Biochemist: Which surface of the target does this nanobody cover?

Structural biologist: A patch of helices, strands and an adjoining loop on the antibiotic biosynthesis monooxygenase from a Chloroflexota bacterium. The structures and binding effects, however plausible, are all computed rather than measured.

Biochemist: The target sequence is: METVAIVLSVGEDRVDEFEQGFREHELPVWQDLSGRGVLVRASLSRLAITFQRTPDATEYLVIAVFADSEGHHQHDSHPGFQAWNTLADAYQVREPLAFGGETILRVDA

The starting nanobody, numbered sequentially along its chain, is: QVQLVESGGGLVQAGGSLRLSCAASGAGSNFDVMTWFRQAPGKEREFVAAVGKILGTTTYLPSVKGRFTISRDNAKNTVYLQMSSLKPEDTAVYYCGGVQGYLFERPSHVNYWGQGTQVTVSS

Predicted complex (target, then binder):
Amino acid sequence: METVAIVLSVGEDRVDEFEQGFREHELPVWQDLSGRGVLVRASLSRLAITFQRTPDATEYLVIAVFADSEGHHQHDSHPGFQAWNTLADAYQVREPLAFGGETILRVDA
Amino acid sequence: QVQLVESGGGLVQAGGSLRLSCAASGAGSNFDVMTWFRQAPGKEREFVAAVGKILGTTTYLPSVKGRFTISRDNAKNTVYLQMSSLKPEDTAVYYCGGVQGYLFERPSHVNYWGQGTQVTVSS
């Protein structure tokens, strides 16, 4: 099991377009990968609590948990993600901060 | 079809310098991150350096930081690795990698690979 965390930094004048595009293009990719047992769970959250902040940007936290260490590659190779990623370039004001690692402890509700 | 073509490898004496280039072409070759990995005989392919396309943010394998510089020219769709103060332990096949996404430190993160270019550092 592998957890990926990503901070996305979006131009403040592009927030509505970004959120709608994410719902329209990336959410179906998450649903497809979940249906195939690749993605255990995923979420997009508006970032509110942080020690560091990108000036003049609205930021988001993506959490994705994959069943194994190949899941992230399967997501990034997905045609729907590649199409969304191309569109999303227009909204981002910096490279995303991305973190990944083996999930060694977890609790589910 | 995406292609990555490395060049600039060769034989050099310890303390010397080399500059590697990797030209990317084809639909889908506008990568979020371009990388260099290397593989010494009998070892696994290891991350060397990466550069992002938006701000040109870089990261390096600690053992090469300060000696190697990665850069990219988005107009030419080309990534470079300037290698200085070369040591015999830098001897390896160097691979250019194209990453669609922002996780890049493992070989499994790389979507497309070049064919590799040999760098040999003699003592």

The first step changes binder Thr57 to Pro and Tyr102 to Phe. Is affinity likely to rise or fall?

Structural biologist: It is predicted to fall, so the starting design remains our reference, the best so far. There, Thr57 in CDR2 hydrogen-bonds to target Glu95, and Tyr102 in CDR3 rests against target Glu95 and Pro96. Both edits remove a hydroxyl, but the variant cannot be placed reliably, so the cause is unclear.

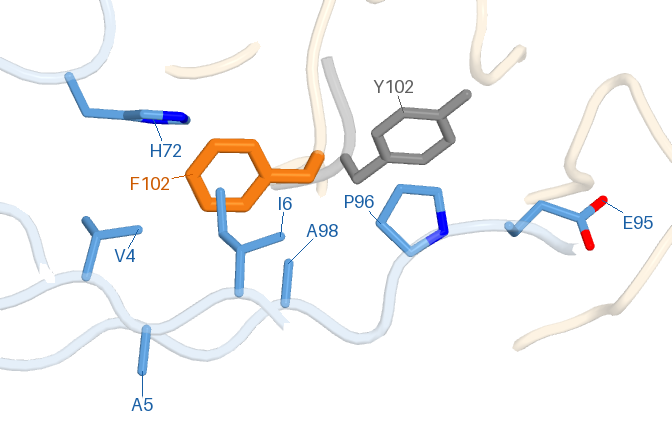
Binder Tyr102 to Phe, overlaid on the earlier pose near target Glu95 and Pro96, with the old side chain gray, the new one orange and target residues blue. Throughout, dashed lines are the polar contacts of just the one model drawn; the text counts only contacts that most of the models share.

Biochemist: True or false: changing Asp32 to Asn, Lys53 to Asn and Leu103 to Phe would outperform the reference.

Structural biologist: True in the prediction, and this becomes the reference. Asn32 in CDR1 keeps the hydrogen bond to target Asn85 while shedding a negative charge near target Asp89. Asn53 trades a salt bridge with Asp89 for a hydrogen bond and adds a backbone bond to Glu95. Phe103 covers target Val4, His72, Ala98 and Phe99, as leucine does, and also reaches Gly100. Relief of repulsion may help, but this step alone cannot assign credit.

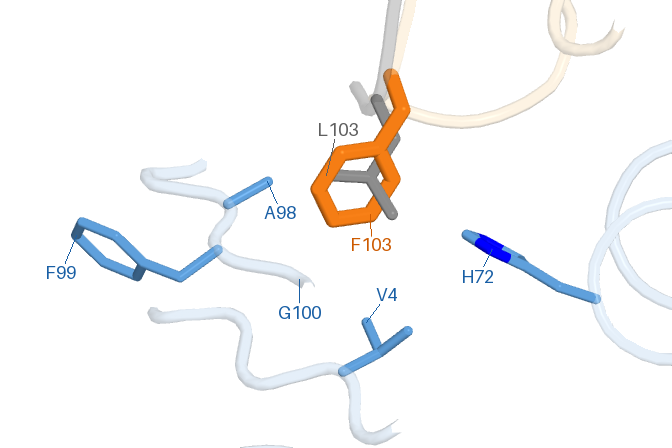
Binder Leu103 to Phe among target Val4, His72, Ala98, Phe99 and Gly100.

Biochemist: Does Leu55 to Met make the association less stable?

Structural biologist: No, predicted stability is about the same, and Leu55 stays. Either residue lies against target Arg94 and makes a backbone hydrogen bond to Glu95, so these similarly sized hydrophobic chains seem interchangeable.

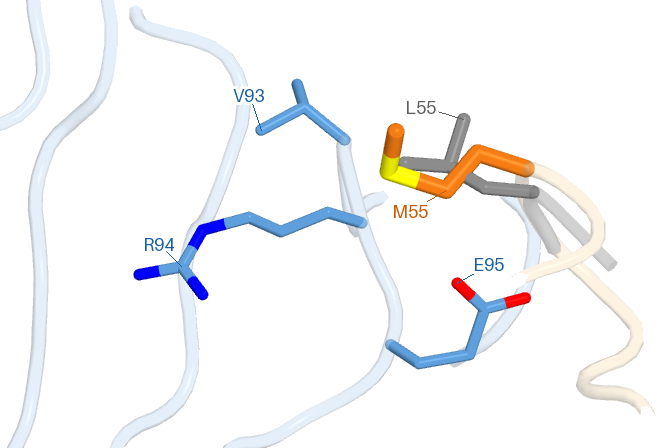
Binder Leu55 to Met beside target Val93, Arg94 and Glu95.

Biochemist: Could Ile54 to Val with Gly101 to Gln weaken the interaction?

Structural biologist: Yes, weakening is expected, and neither is kept. In the reference, Ile54 nestles against target Gln92, Arg94 and Glu95, while Gly101 grazes target Asp76 and Phe81. Valine might lose packing and glutamine might crowd the helices, but there is no dependable pose to tell.

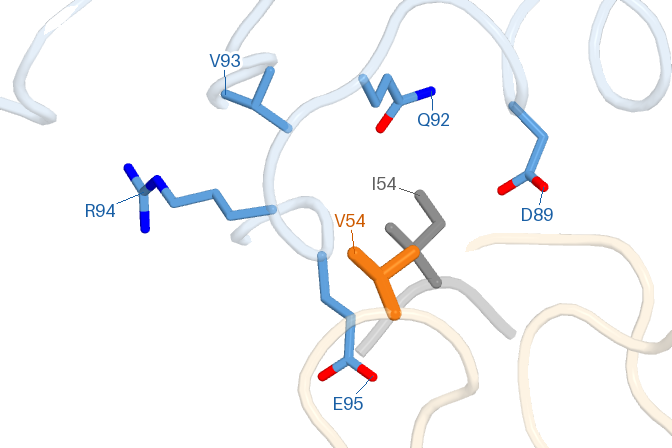
Binder Ile54 to Val near target Gln92, Arg94 and Glu95.

Biochemist: Can Asn53 to Glu be regarded as beneficial?

Structural biologist: No, it is modelled as detrimental and dropped. The backbone bond to target Glu95 survives, but the hydrogen bond to Asp89 gives way to neighbouring negative charges, which probably repel.

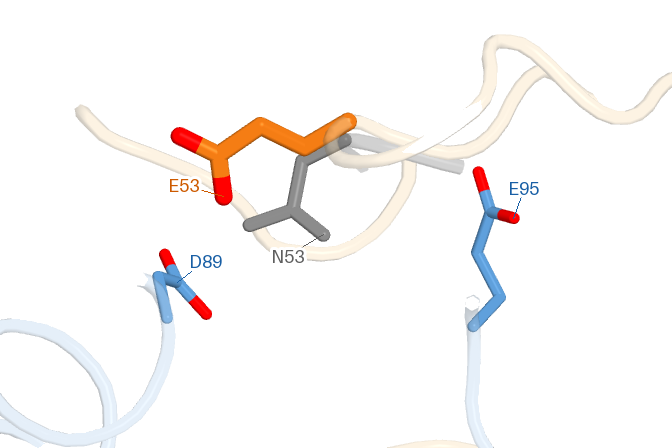
Binder Asn53 to Glu beside target Asp89 and Glu95.

Biochemist: Assess Leu55 to Phe with Phe103 to Met: affinity gained or lost?

Structural biologist: Lost, by prediction, so the reference stands. Phe55 spreads along target residues Gln92 to Glu95, but binder positions 55 and 56 lose their backbone bonds to Glu95, and Ile54 shifts from Arg94 and Glu95 toward Asp89. Met103 no longer reaches target Val4. The ring may displace CDR2, though either edit could be responsible.

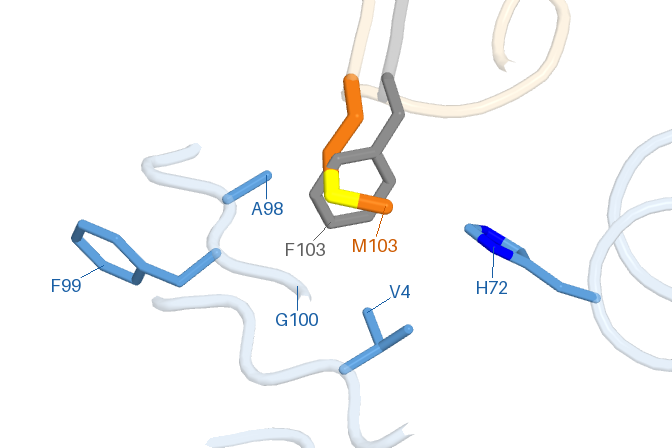
Binder Phe103 to Met among target Val4, His72, Ala98 and Phe99.

Biochemist: True or false: Ile54 to Leu would bind better than the reference.

Structural biologist: False, it is predicted to underperform and is set aside. Leucine branches farther from the backbone, which might disturb isoleucine's fit against target Gln92, Arg94 and Glu95 in this sequence context. The variant's placement is too uncertain to confirm that.

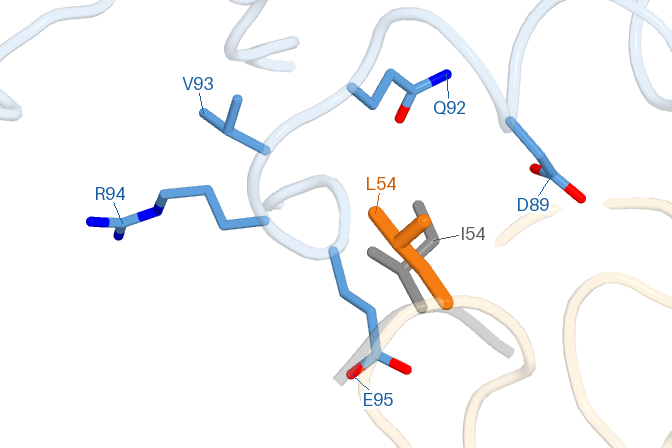
Binder Ile54 to Leu near target Asp89, Gln92, Arg94 and Glu95.

Biochemist: Does Gly101 to His destabilize the association?

Structural biologist: Yes, the computed association is less stable, so glycine stays. No trustworthy pose emerges. Since glycine already brushes target Asp76 and Phe81, I infer that a ring has no room, or that CDR3 needs glycine's flexibility.

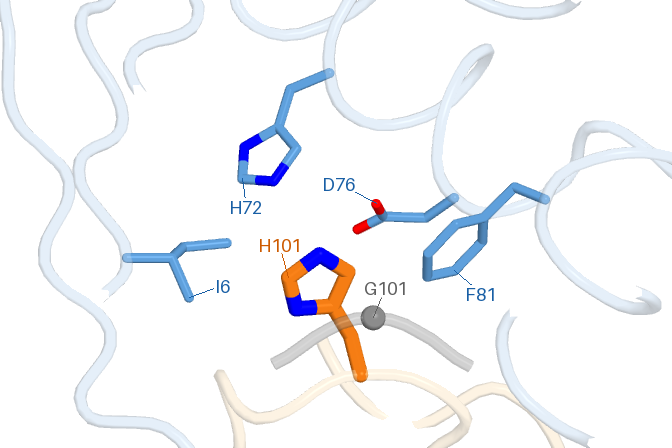
Binder Gly101 to His near target Ile6, His72, Asp76 and Phe81.

Biochemist: Could reverting Phe103 to Leu weaken the interaction?

Structural biologist: Unlikely; predicted binding stays similar, and the reference keeps Phe103. Leucine covers the same largely hydrophobic patch, missing only target Gly100. That suggests the earlier gain owes more to the edits at binder positions 32 and 53.

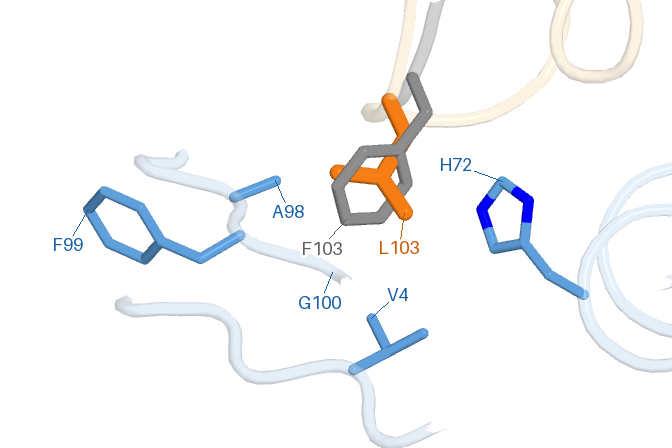
Binder Phe103 to Leu among target Val4, His72, Ala98, Phe99 and Gly100.

Biochemist: Are Ile54 to Lys, Leu55 to Phe and Tyr102 to Val beneficial together?

Structural biologist: No, they are predicted to be detrimental, and none is kept. Lys54 exchanges packing for hydrogen bonds to the backbone of target Asp89 and Gln92. Phe55 leans on the target loop, but binder positions 53 to 56 lose their backbone bonds to Glu95, and Asn53 lets go of Asp89. Val102 keeps target Ile6 and Pro96 and adds Ala98, but loses Phe81 and the bond to Asn85. Both loops seem less well seated.

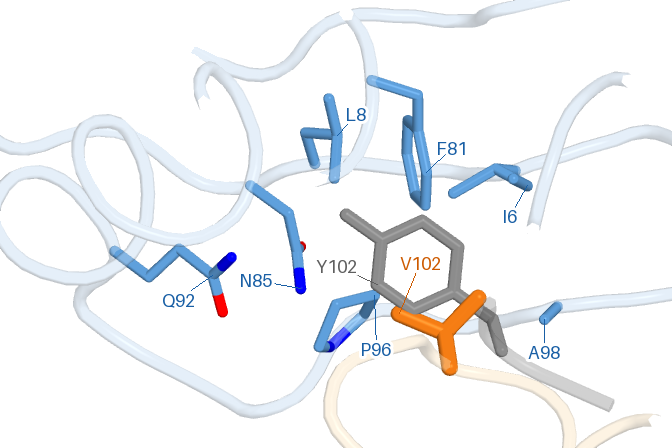
Binder Tyr102 to Val among target Ile6, Phe81, Asn85, Pro96 and Ala98.

Biochemist: Would Gly52 to Val, Gly101 to Ala and Ser108 to Tyr gain or lose affinity?

Structural biologist: The predicted loss is large, and the reference holds. The original residues only skim the target: Gly52 at Glu95, Gly101 at Asp76 and Phe81, and Ser108 at His73. Every edit adds bulk, but without a credible pose I cannot say which matters.

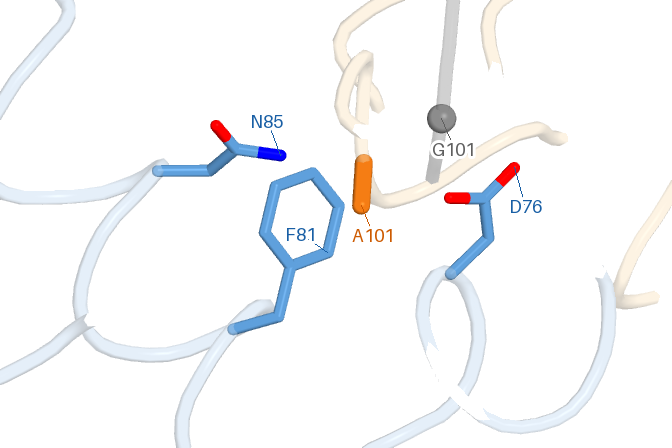
Binder Gly101 to Ala, overlaid on the earlier pose near target Asp76, Phe81 and Asn85.

Biochemist: True or false: Asn53 to Lys with Ile54 to Leu would outperform the reference.

Structural biologist: True, as modelled, and both carry forward. Lys53 restores the salt bridge with target Asp89 and lies against it. Leu54 keeps isoleucine's contacts and also reaches Asp89. Binder Asn30 gains a hydrogen bond to target Thr86, while Tyr102 picks up Ala98 and loses its bond to Asn85. Since Leu54 alone fares worse, its effect appears to depend on its neighbour.

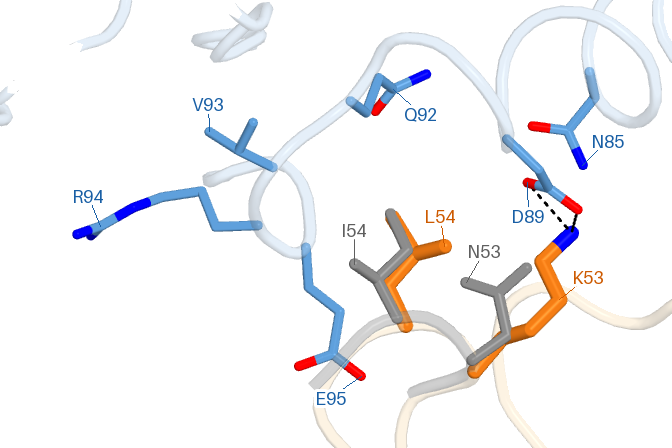
Binder Asn53 to Lys and Ile54 to Leu beside target Asp89, Gln92, Arg94 and Glu95.

Biochemist: Does Gly52 to Met make the association less stable?

Structural biologist: No, it is predicted to become more stable, giving a new reference. Methionine settles against target Glu95, which glycine scarcely reaches. Binder Leu55 and Thr57 also close in on Glu95, although Lys53 loses its backbone bond there. The added packing plausibly outweighs that loss.

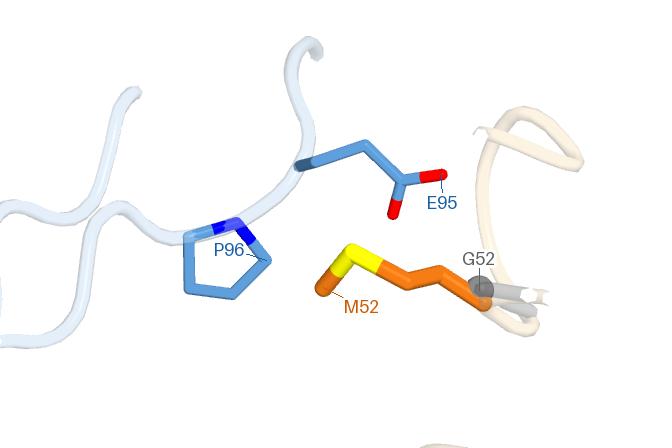
Binder Gly52 to Met beside target Glu95 and Pro96.

Biochemist: Could Asn30 to His, Leu54 to Gln and Tyr102 to Met weaken the interaction?

Structural biologist: Yes, predicted binding is far weaker, so all are dropped. The reference has Asn30 bonded to target Thr86, Leu54 along the target loop, and Tyr102 against target Ile6, Phe81, Pro96 and Ala98. A polar residue at 54 and the loss of the ring could both cost packing, but the new geometry is unresolved.

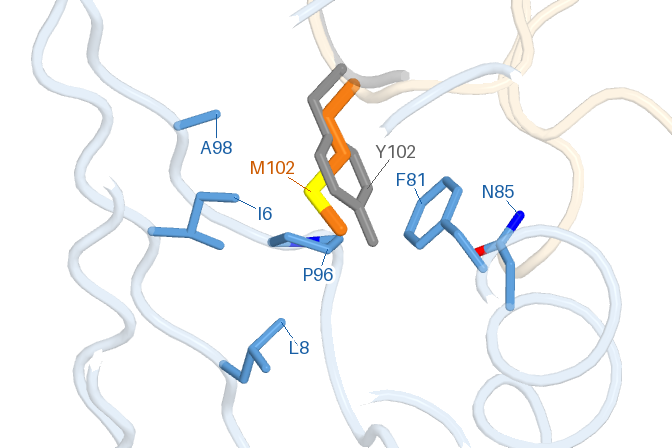
Binder Tyr102 to Met among target Ile6, Phe81, Pro96 and Ala98.

Biochemist: Can Leu54 to Tyr, Leu55 to Lys and Gly101 to Met be considered helpful?

Structural biologist: No, the computed effect is severely detrimental, and none stays. Tyrosine may overfill leucine's place on the target loop, lysine may repel target Arg94, and methionine may crowd target Asp76. With no reliable pose, these remain guesses.

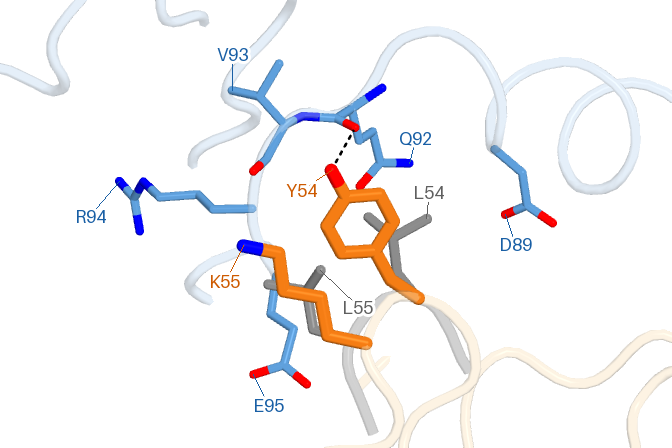
Binder Leu54 to Tyr and Leu55 to Lys near target Asp89, Gln92, Arg94 and Glu95.

Biochemist: Assess Asn111 to His: is it likely to gain or lose affinity?

Structural biologist: Neither; predicted affinity holds, and Asn111 stays. Asparagine has no consistent target contact in the reference. Histidine meets target His73, but binder Tyr102 loses touch with Phe81, perhaps cancelling any benefit.

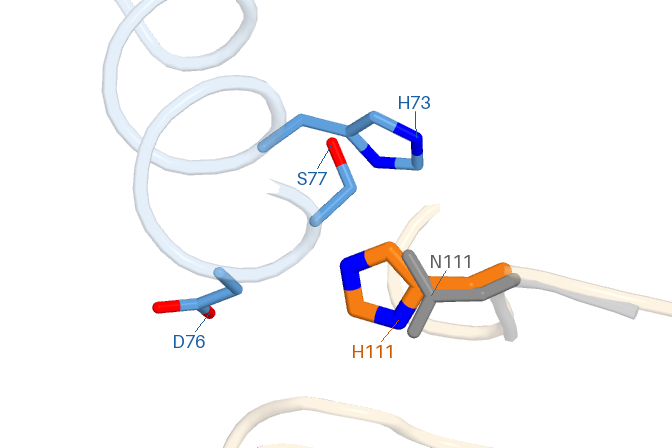
Binder Asn111 to His near target His73, Asp76 and Ser77.

Biochemist: Which design comes out best overall?

Structural biologist: The one carrying Asp32 to Asn, Gly52 to Met, Ile54 to Leu and Leu103 to Phe, with Lys53 restored. It is predicted to bind far better than the start, with moderate confidence in its interface.

Its sequence is: QVQLVESGGGLVQAGGSLRLSCAASGAGSNFNVMTWFRQAPGKEREFVAAVMKLLGTTTYLPSVKGRFTISRDNAKNTVYLQMSSLKPEDTAVYYCGGVQGYFFERPSHVNYWGQGTQVTVSS

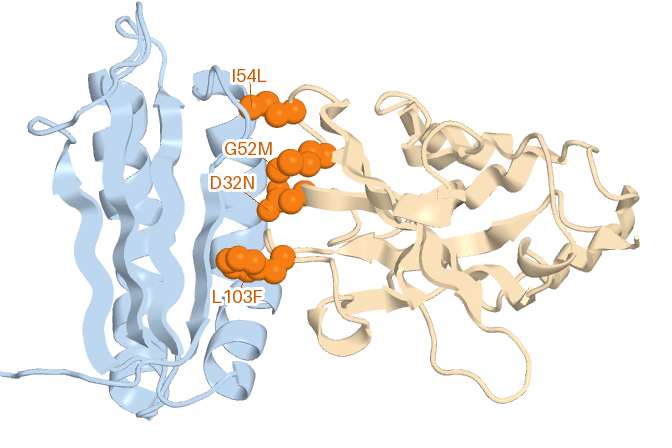
The whole final complex, with the target pale blue, the binder pale orange and side chains that differ from the start as orange spheres.

Biochemist: So what does this target want from a binder?

Structural biologist: The predictions favor a CDR2 fitted around target Glu95, with backbone hydrogen bonds from binder positions 54 to 57, methionine at 52, and leucine or methionine at 55. Near target Asp89, they favor neutral Asn32 and positive Lys53, the latter paired with Leu54. In CDR3, phenylalanine or leucine at 103 covers the target strands, and Tyr102 seems worth keeping, although its replacements all come with other edits.

They disfavor negative charge facing Asp89 and, less certainly, phenylalanine at binder position 55, which accompanies lost backbone bonds. They also favor leaving binder Gly101 alone: every variant replacing it fares worse, though only histidine is tried by itself.